# A minibinder against a hydrogenase maturation protease, variant by variant

An isoleucine projects from a helix of the hydrogenase maturation protease from Nitrososphaerota, with a glutamate next to it in the chain and a leucine one turn away. A 69-residue minibinder rests its second and third helices on this patch, where nonpolar and acidic side chains sit close together. All structures and effects described here come from a structure prediction model, not from measurement, and real binding may differ.

Target sequence: MKRKRGVVVIGLGNPILGDDAVGLVVASELKKRLVDVDVVELSASGLAVAEAMLGYRKAIIVDALVDEGAAPGKIMRLTLGDLRTSPRRFIGFHDIDILTSIELVKTIEGESFPEEVVVFGITIQEPGCYQEGLSEGVKEAVPKCVELVEEECRR

Starting binder sequence: GPGYQVRRLRRVLAAARRGPSAEARALAEYVTRRYDAVLAGRSEEEREEIARTLVEAFGRFPELAPALR

Predicted structure:
Amino acid sequence: MKRKRGVVVIGLGNPILGDDAVGLVVASELKKRLVDVDVVELSASGLAVAEAMLGYRKAIIVDALVDEGAAPGKIMRLTLGDLRTSPRRFIGFHDIDILTSIELVKTIEGESFPEEVVVFGITIQEPGCYQEGLSEGVKEAVPKCVELVEEECRR
Amino acid sequence: GPGYQVRRLRRVLAAARRGPSAEARALAEYVTRRYDAVLAGRSEEEREEIARTLVEAFGRFPELAPALR
């Protein structure tokens, strides 16, 4: 039986679209702090995300999400089951294709697919805004999200 | 010959590869690339179940509705 690697953290986003980059910022901070955990930054489709988690026991995704009426900078922890039952608009997921890609890749790759997939979503208000840097509220969430992901890696 | 779900999968992959969605084309290309490895050594019943699951995953693409029948 093949031996899986441990945990991968995948930060999603687009670095030039303001708050859409928050997953990349969290991943960049985790690269400085984590030793035994692979950290990947992606600005890519759901298929690329699903492929990036193969061979790991656990995958942790960090991404921006839009939650109408929510203040920016709230952090949500979601499983794949939660995503199926709780419609959320993640930025790096590119609409509907991440769940489809994950299910398809899981069916094909079987035991190479991780046993656990957890998504940390950070709420934003201005998706797709062309600017450098995070808004104040979203920026303030980064240290807390880093802590939550570090703790998730140990589970 | 191949069973019902395997025939459906072949139609869906062909339609997706010709279709307008870059995401559906990428997924169809991925399945095509992995097809022999996924089905190697499996019973006909196992092949039909895998095919059914893959066909269902393509159900999220509205342009593939004719092929999903």

At the outset, binder helix 2 lays L27, Y30, V31, R34 and V38 along a nonpolar surface formed by target L47, L104, V105 and I108. Binder R33 and R34 form salt bridges with target E51 and E109, respectively, while binder E23 lies near the like charge of target D97. From helix 3, T53, L54, A57 and F58 cover target L104, T107 and I108. Binder R60, in a loop, reaches target I96 and T100.

Each variant is built from the best design so far, called the current lead, and compared with it. The starting design is the first lead.

## 1. Y30H

Y30H scores far below the starting design. The binder's tyrosine, on helix 2, lies against target L47, E51, L104, V105 and I108 and forms a hydrogen bond to E109. With histidine there, the binder cannot be placed reliably, so its new contacts are unknown. The smaller, more polar ring probably covers less of the nonpolar surface and falls short of the glutamate.

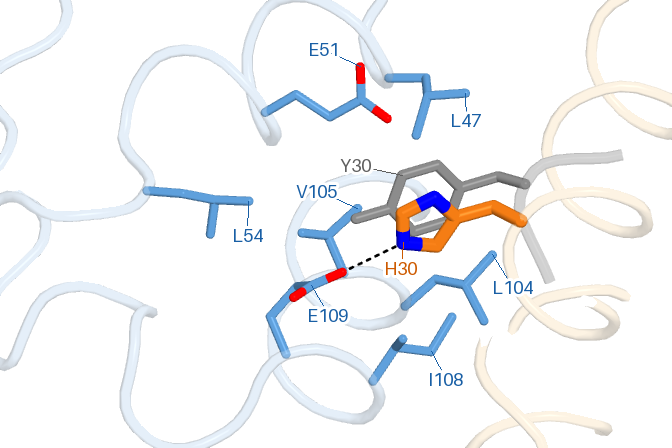
Y30H is shown with the old side chain in gray, the new one in orange and target residues, including L47, E51, L104, I108 and E109, in blue. Here and below, any dashes link polar atoms that lie close in one sampled model; the description keeps to bonds found in a majority of the models.

## 2. F58E

With F58E the modelled interface deteriorates, and the starting design remains the current lead. F58 sits on binder helix 3 and touches target L104, whereas the glutamate variant has no dependable binding geometry. A likely reason is the cost of bringing a carboxylate, which prefers water, up against a leucine that offers it no polar partner.

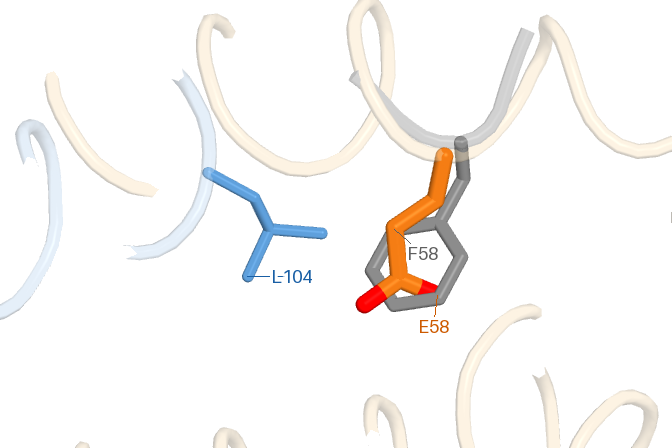
F58E is shown beside target L104.

## 3. Y30K

Y30K comes out far behind in the prediction. The substitution removes the ring that spans target L47, L104, V105 and I108, along with the hydroxyl that bonds to E109, and the resulting complex is too uncertain to interpret. Lysine could in principle pair with target E51 or E109, but a flexible charged chain appears to be a poor replacement for a broad aromatic face.

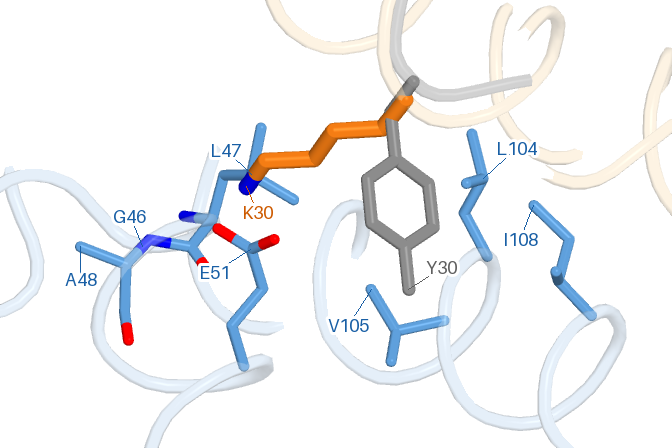
The Y30K variant is laid onto the earlier design's pose, near target L47, E51, L104, V105 and I108.

## 4. R60I

R60I scores about level with the current lead and is not carried forward. In the binder's loop, arginine touches target I96 and T100 and makes a hydrogen bond to the threonine. Isoleucine still touches both residues but cannot form that bond. This suggests that the bond contributes little, as is common where water can easily take over as a partner.

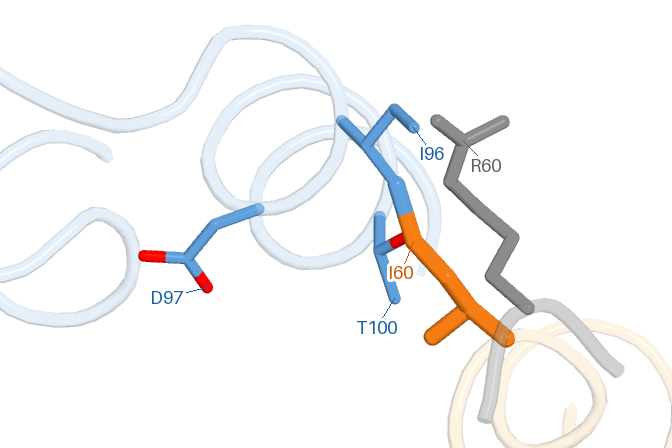
R60I appears with target I96, D97 and T100.

## 5. R34A

R34A is expected to reduce affinity sharply. The arginine on binder helix 2 does two jobs, resting against target I108 and forming a salt bridge with E109. Alanine has neither the reach nor the charge, and the variant finds no well-defined position on the target. Since both features go at once, this result does not separate their contributions.

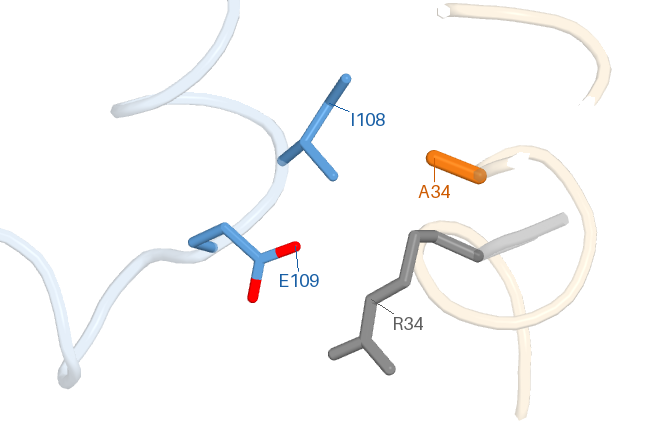
R34A is shown next to target I108 and E109.

## 6. R34V

R34V also scores far below the starting design, which stays the current lead. Valine offers more nonpolar surface than alanine, yet it cannot replace the salt bridge to target E109, and the binder's placement is again uncertain. A short hydrophobic group near target I108 does not seem to be enough at this position.

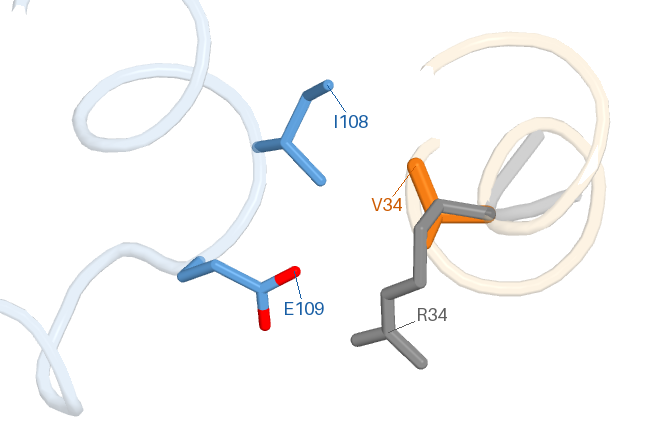
The R34V variant is superimposed on the earlier design's pose, with target I108 and E109 drawn.

## 7. V38A

V38A comes out far ahead in the prediction and becomes the current lead. Position 38, on binder helix 2, touches target I108 as either valine or alanine. Elsewhere, binder R34 stops touching I108, and binder R60 loses its contact with target I96.

No contact is gained, so the contacts alone do not explain the improvement. Alanine favors a helix more than beta-branched valine does, and its small methyl group may also let helix 2 settle more comfortably against the target.

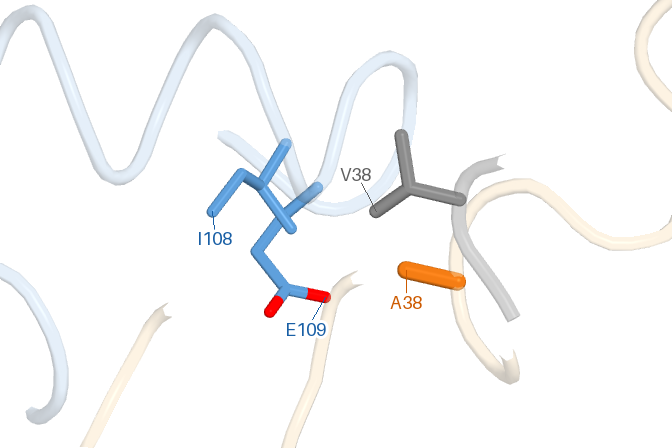
V38A is shown with target I108 and E109.

## 8. R60P

R60P leaves the prediction essentially unchanged, so the current lead keeps its arginine. That side chain touches and hydrogen-bonds to target T100. Proline touches target I96 instead, and binder A57 picks up a contact with target L104. The loop appears to tolerate both a more constrained backbone and the loss of its positive charge at this position.

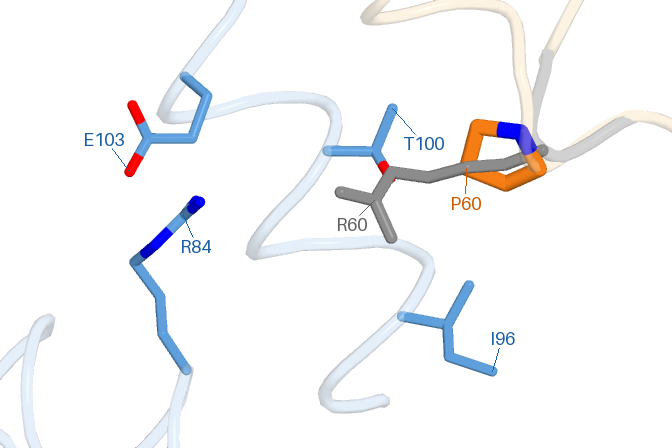
R60P appears among target R84, I96, T100 and E103.

## 9. L27M

The modelled interface improves with L27M, which joins V38A in the current lead. Leucine at this helix 2 position contacts target L47, S101 and L104, while methionine keeps only L104. Binder L54 and F58 also lose their contacts with L104.

The gain therefore comes with a thinner set of contacts, which does not account for it. One possibility is that methionine, unbranched and flexible but still nonpolar, fits the surface with less strain than leucine.

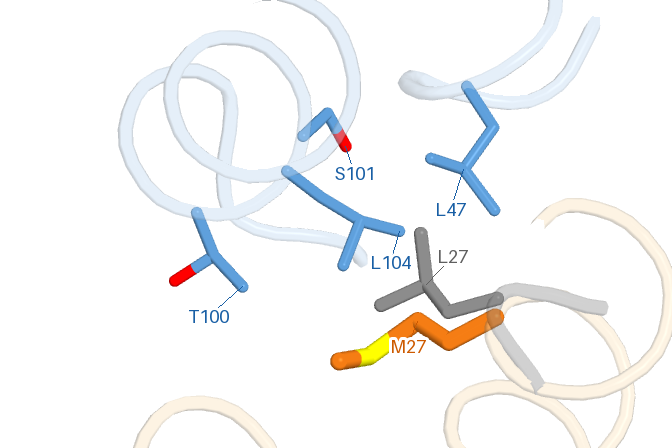
L27M is shown against target L47, T100, S101 and L104.

## 10. R60N

R60N comes out neither ahead nor behind and is set aside. In the current lead, binder R60 no longer has a consistent contact with the target, and asparagine makes none either. Together with the isoleucine and proline variants, this points to a loop position that has little influence on predicted affinity.

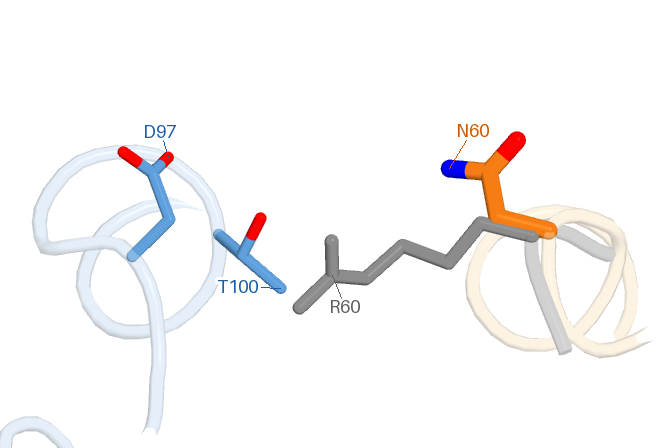
R60N is shown with target D97 and T100.

## 11. A38W

A38W scores far below the current lead. The binder's alanine touches target I108, and tryptophan extends that contact to E109. At the other end of helix 2, binder E23 loses its contact with target I96 and ends up near the negative charge of D97. A change so far away suggests that the bulky indole shifts the seating of the whole helix, at a cost that its added contact does not repay.

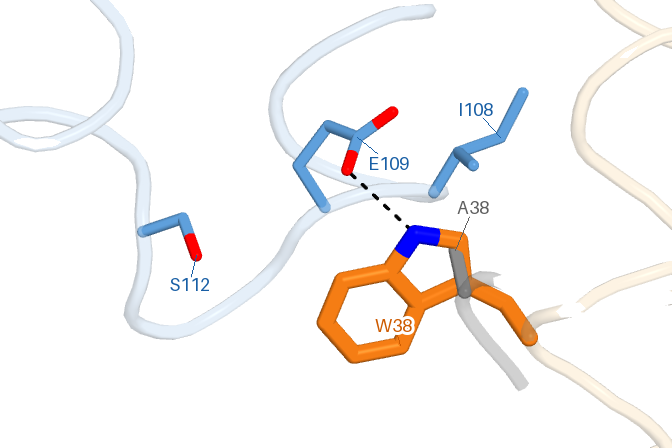
A38W appears beside target I108, E109 and S112.

## 12. Y30K

Y30K, now made on the L27M+V38A background, is again expected to reduce affinity greatly. Here the binder's tyrosine lies against target E51, V105 and I108 and retains its hydrogen bond to E109. The lysine variant gives no trustworthy arrangement of the two proteins. The gains at positions 27 and 38 apparently do nothing to ease the dependence on this ring.

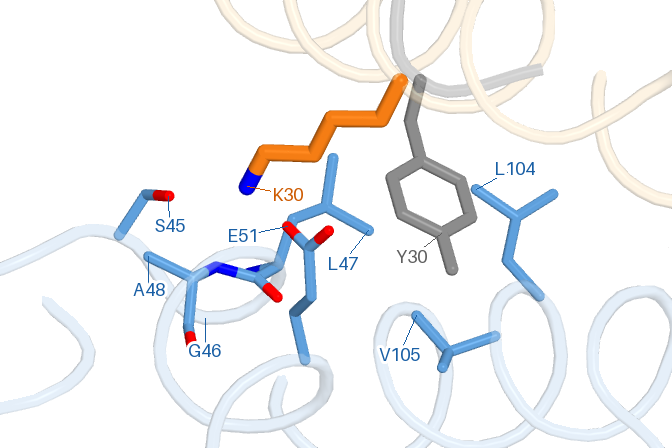
The Y30K variant is overlaid on the earlier design's pose, with target residues including L47, E51, L104 and V105.

## 13. R34E

The modelled interface deteriorates severely with R34E. The salt bridge from binder R34 to target E109 gives way to a carboxylate close to both E51 and E109, and binder Y30 loses its hydrogen bond to E109 as well. Repulsion among the acidic groups is the likely cause, and it seems to disturb the neighboring polar contact too.

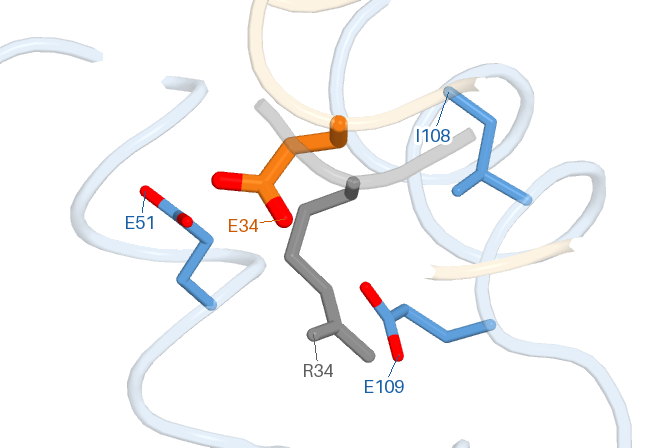
R34E is shown with target E51, I108 and E109.

## 14. V31T

V31T is expected to enhance affinity and is carried forward, making the current lead L27M+V31T+V38A. Valine on binder helix 2 touches target L104 and I108, whereas threonine touches only I108. The two side chains have nearly the same shape, with a hydroxyl replacing one methyl group. Some polarity may suit this position, but no hydrogen bond to the target appears, and the contacts leave the gain unexplained.

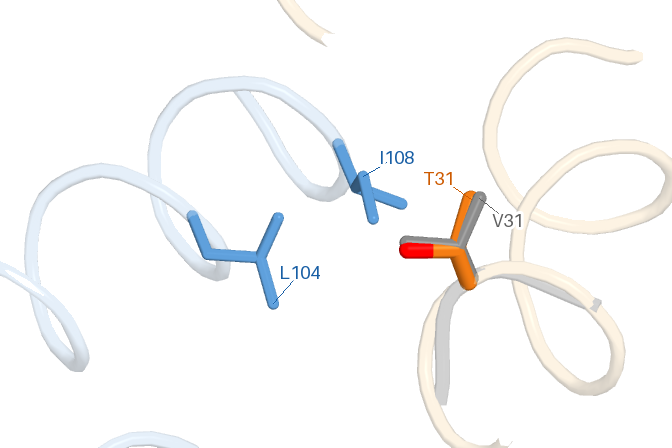
V31T is shown facing target L104 and I108.

## 15. A26M

A26M scores on a par with the current lead and is not adopted. Alanine on binder helix 2 only grazes target L47 and I96, while the longer methionine reaches the target loop at D95 and I96. Whatever this extra contact provides may be offset by the cost of ordering a flexible side chain at the rim of the site.

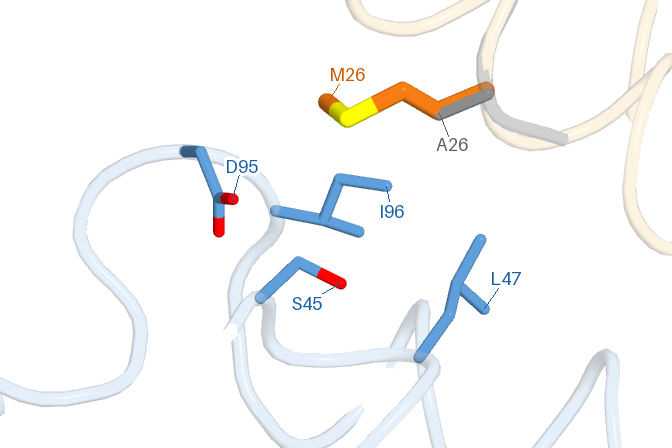
A26M appears with target S45, L47, D95 and I96.

## 16. R34K

R34K falls far behind the current lead in the prediction. Lysine keeps the binder's salt bridge to target E109, adds one to E51 and touches I108, while binder Y30 gains a contact with target L47.

These contacts look favorable and do not explain the loss. Alanine, valine, glutamate and lysine all do much worse than arginine here, so positive charge alone seems insufficient. The longer reach and flat hydrogen-bonding geometry of the guanidinium group may be what matters.

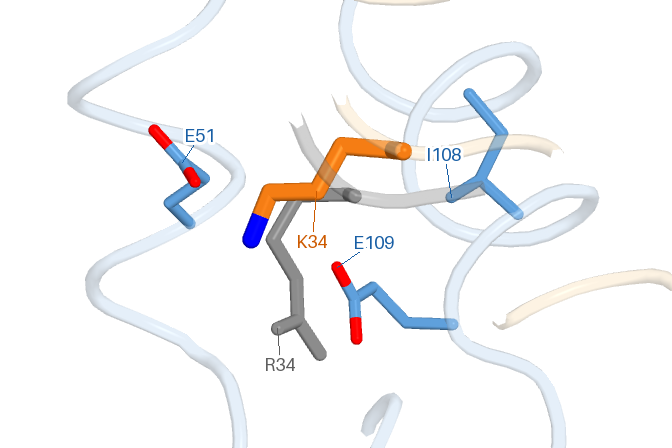
R34K is shown among target E51, I108 and E109.

## 17. A38V

A38V, which restores the starting residue, scores far below the current lead. Both side chains touch target I108, so the contacts again do not distinguish them. The preference for alanine nevertheless holds with M27 and T31 in the binder. Since valine and tryptophan both fare much worse, limited room against the target helix is the simplest inference.

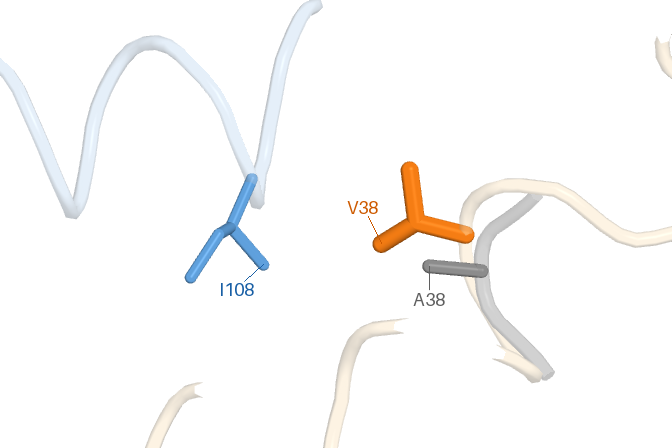
A38V is shown beside target I108, with the old binder laid onto the new pose.

## 18. L54F

L54F is expected to reduce affinity substantially, and the current lead stands. Leucine on binder helix 3 rests against target T107 and I108, but with phenylalanine the docking becomes uncertain. Both residues are hydrophobic, so shape is the probable issue. The larger, rigid ring may crowd the target helix or disturb the packing between the binder's own helices.

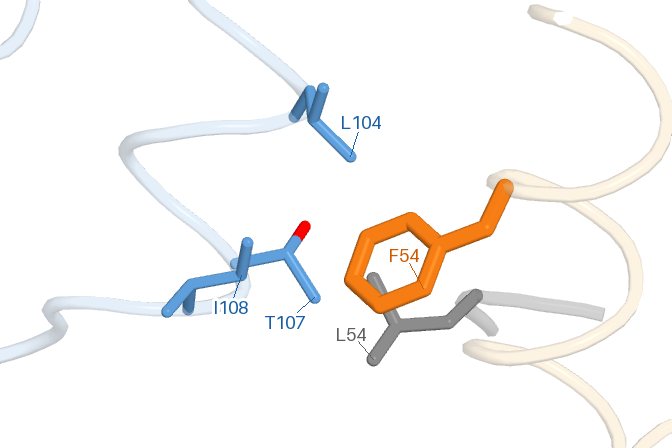
L54F appears with target L104, T107 and I108.

## The final design

The best design overall is L27M+V31T+V38A. It scores far above the starting design, and its interface is predicted with confidence. V38A provides the largest step, with L27M and V31T each adding a clear gain.

Final binder sequence: GPGYQVRRLRRVLAAARRGPSAEARAMAEYTTRRYDAALAGRSEEEREEIARTLVEAFGRFPELAPALR

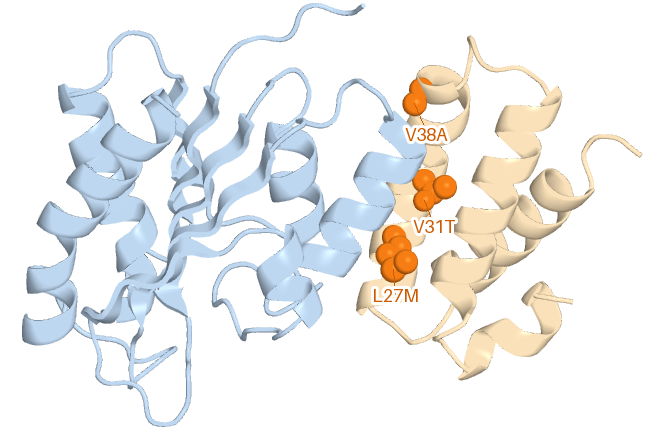
The whole final complex is shown with the target in pale blue, the binder in pale orange and the side chains that differ from the start as orange spheres.

## What this target wants from a binder

The predictions favor a binder that covers the nonpolar helical surface around target I108 while supplying partners for the nearby glutamates. Binder Y30 and R34 appear to carry the interface. Position 30 does best with tyrosine, which lies across target E51, V105 and I108 and hydrogen-bonds to E109. Position 34 does best with arginine, paired with the same E109. Binder R33 forms a salt bridge with target E51, and binder E23 and T53 touch target I96 and T107, respectively, though no variant tests these three positions.

Around this center, fit seems to matter more than added contact. The favored binder residues are a small alanine at 38 and threonine at 31, both against target I108, a flexible methionine at 27 against T100 and L104, and leucine at 54 against T107 and I108. Binder positions 26 and 60 accept the substitutions tried without benefiting from them.

The predictions argue against histidine or lysine at binder position 30, valine or tryptophan at 38, phenylalanine at 54 and, at least in the starting design, glutamate at 58. They also disfavor every replacement tried for R34, whether it removes the charge, reverses it or keeps it on a lysine.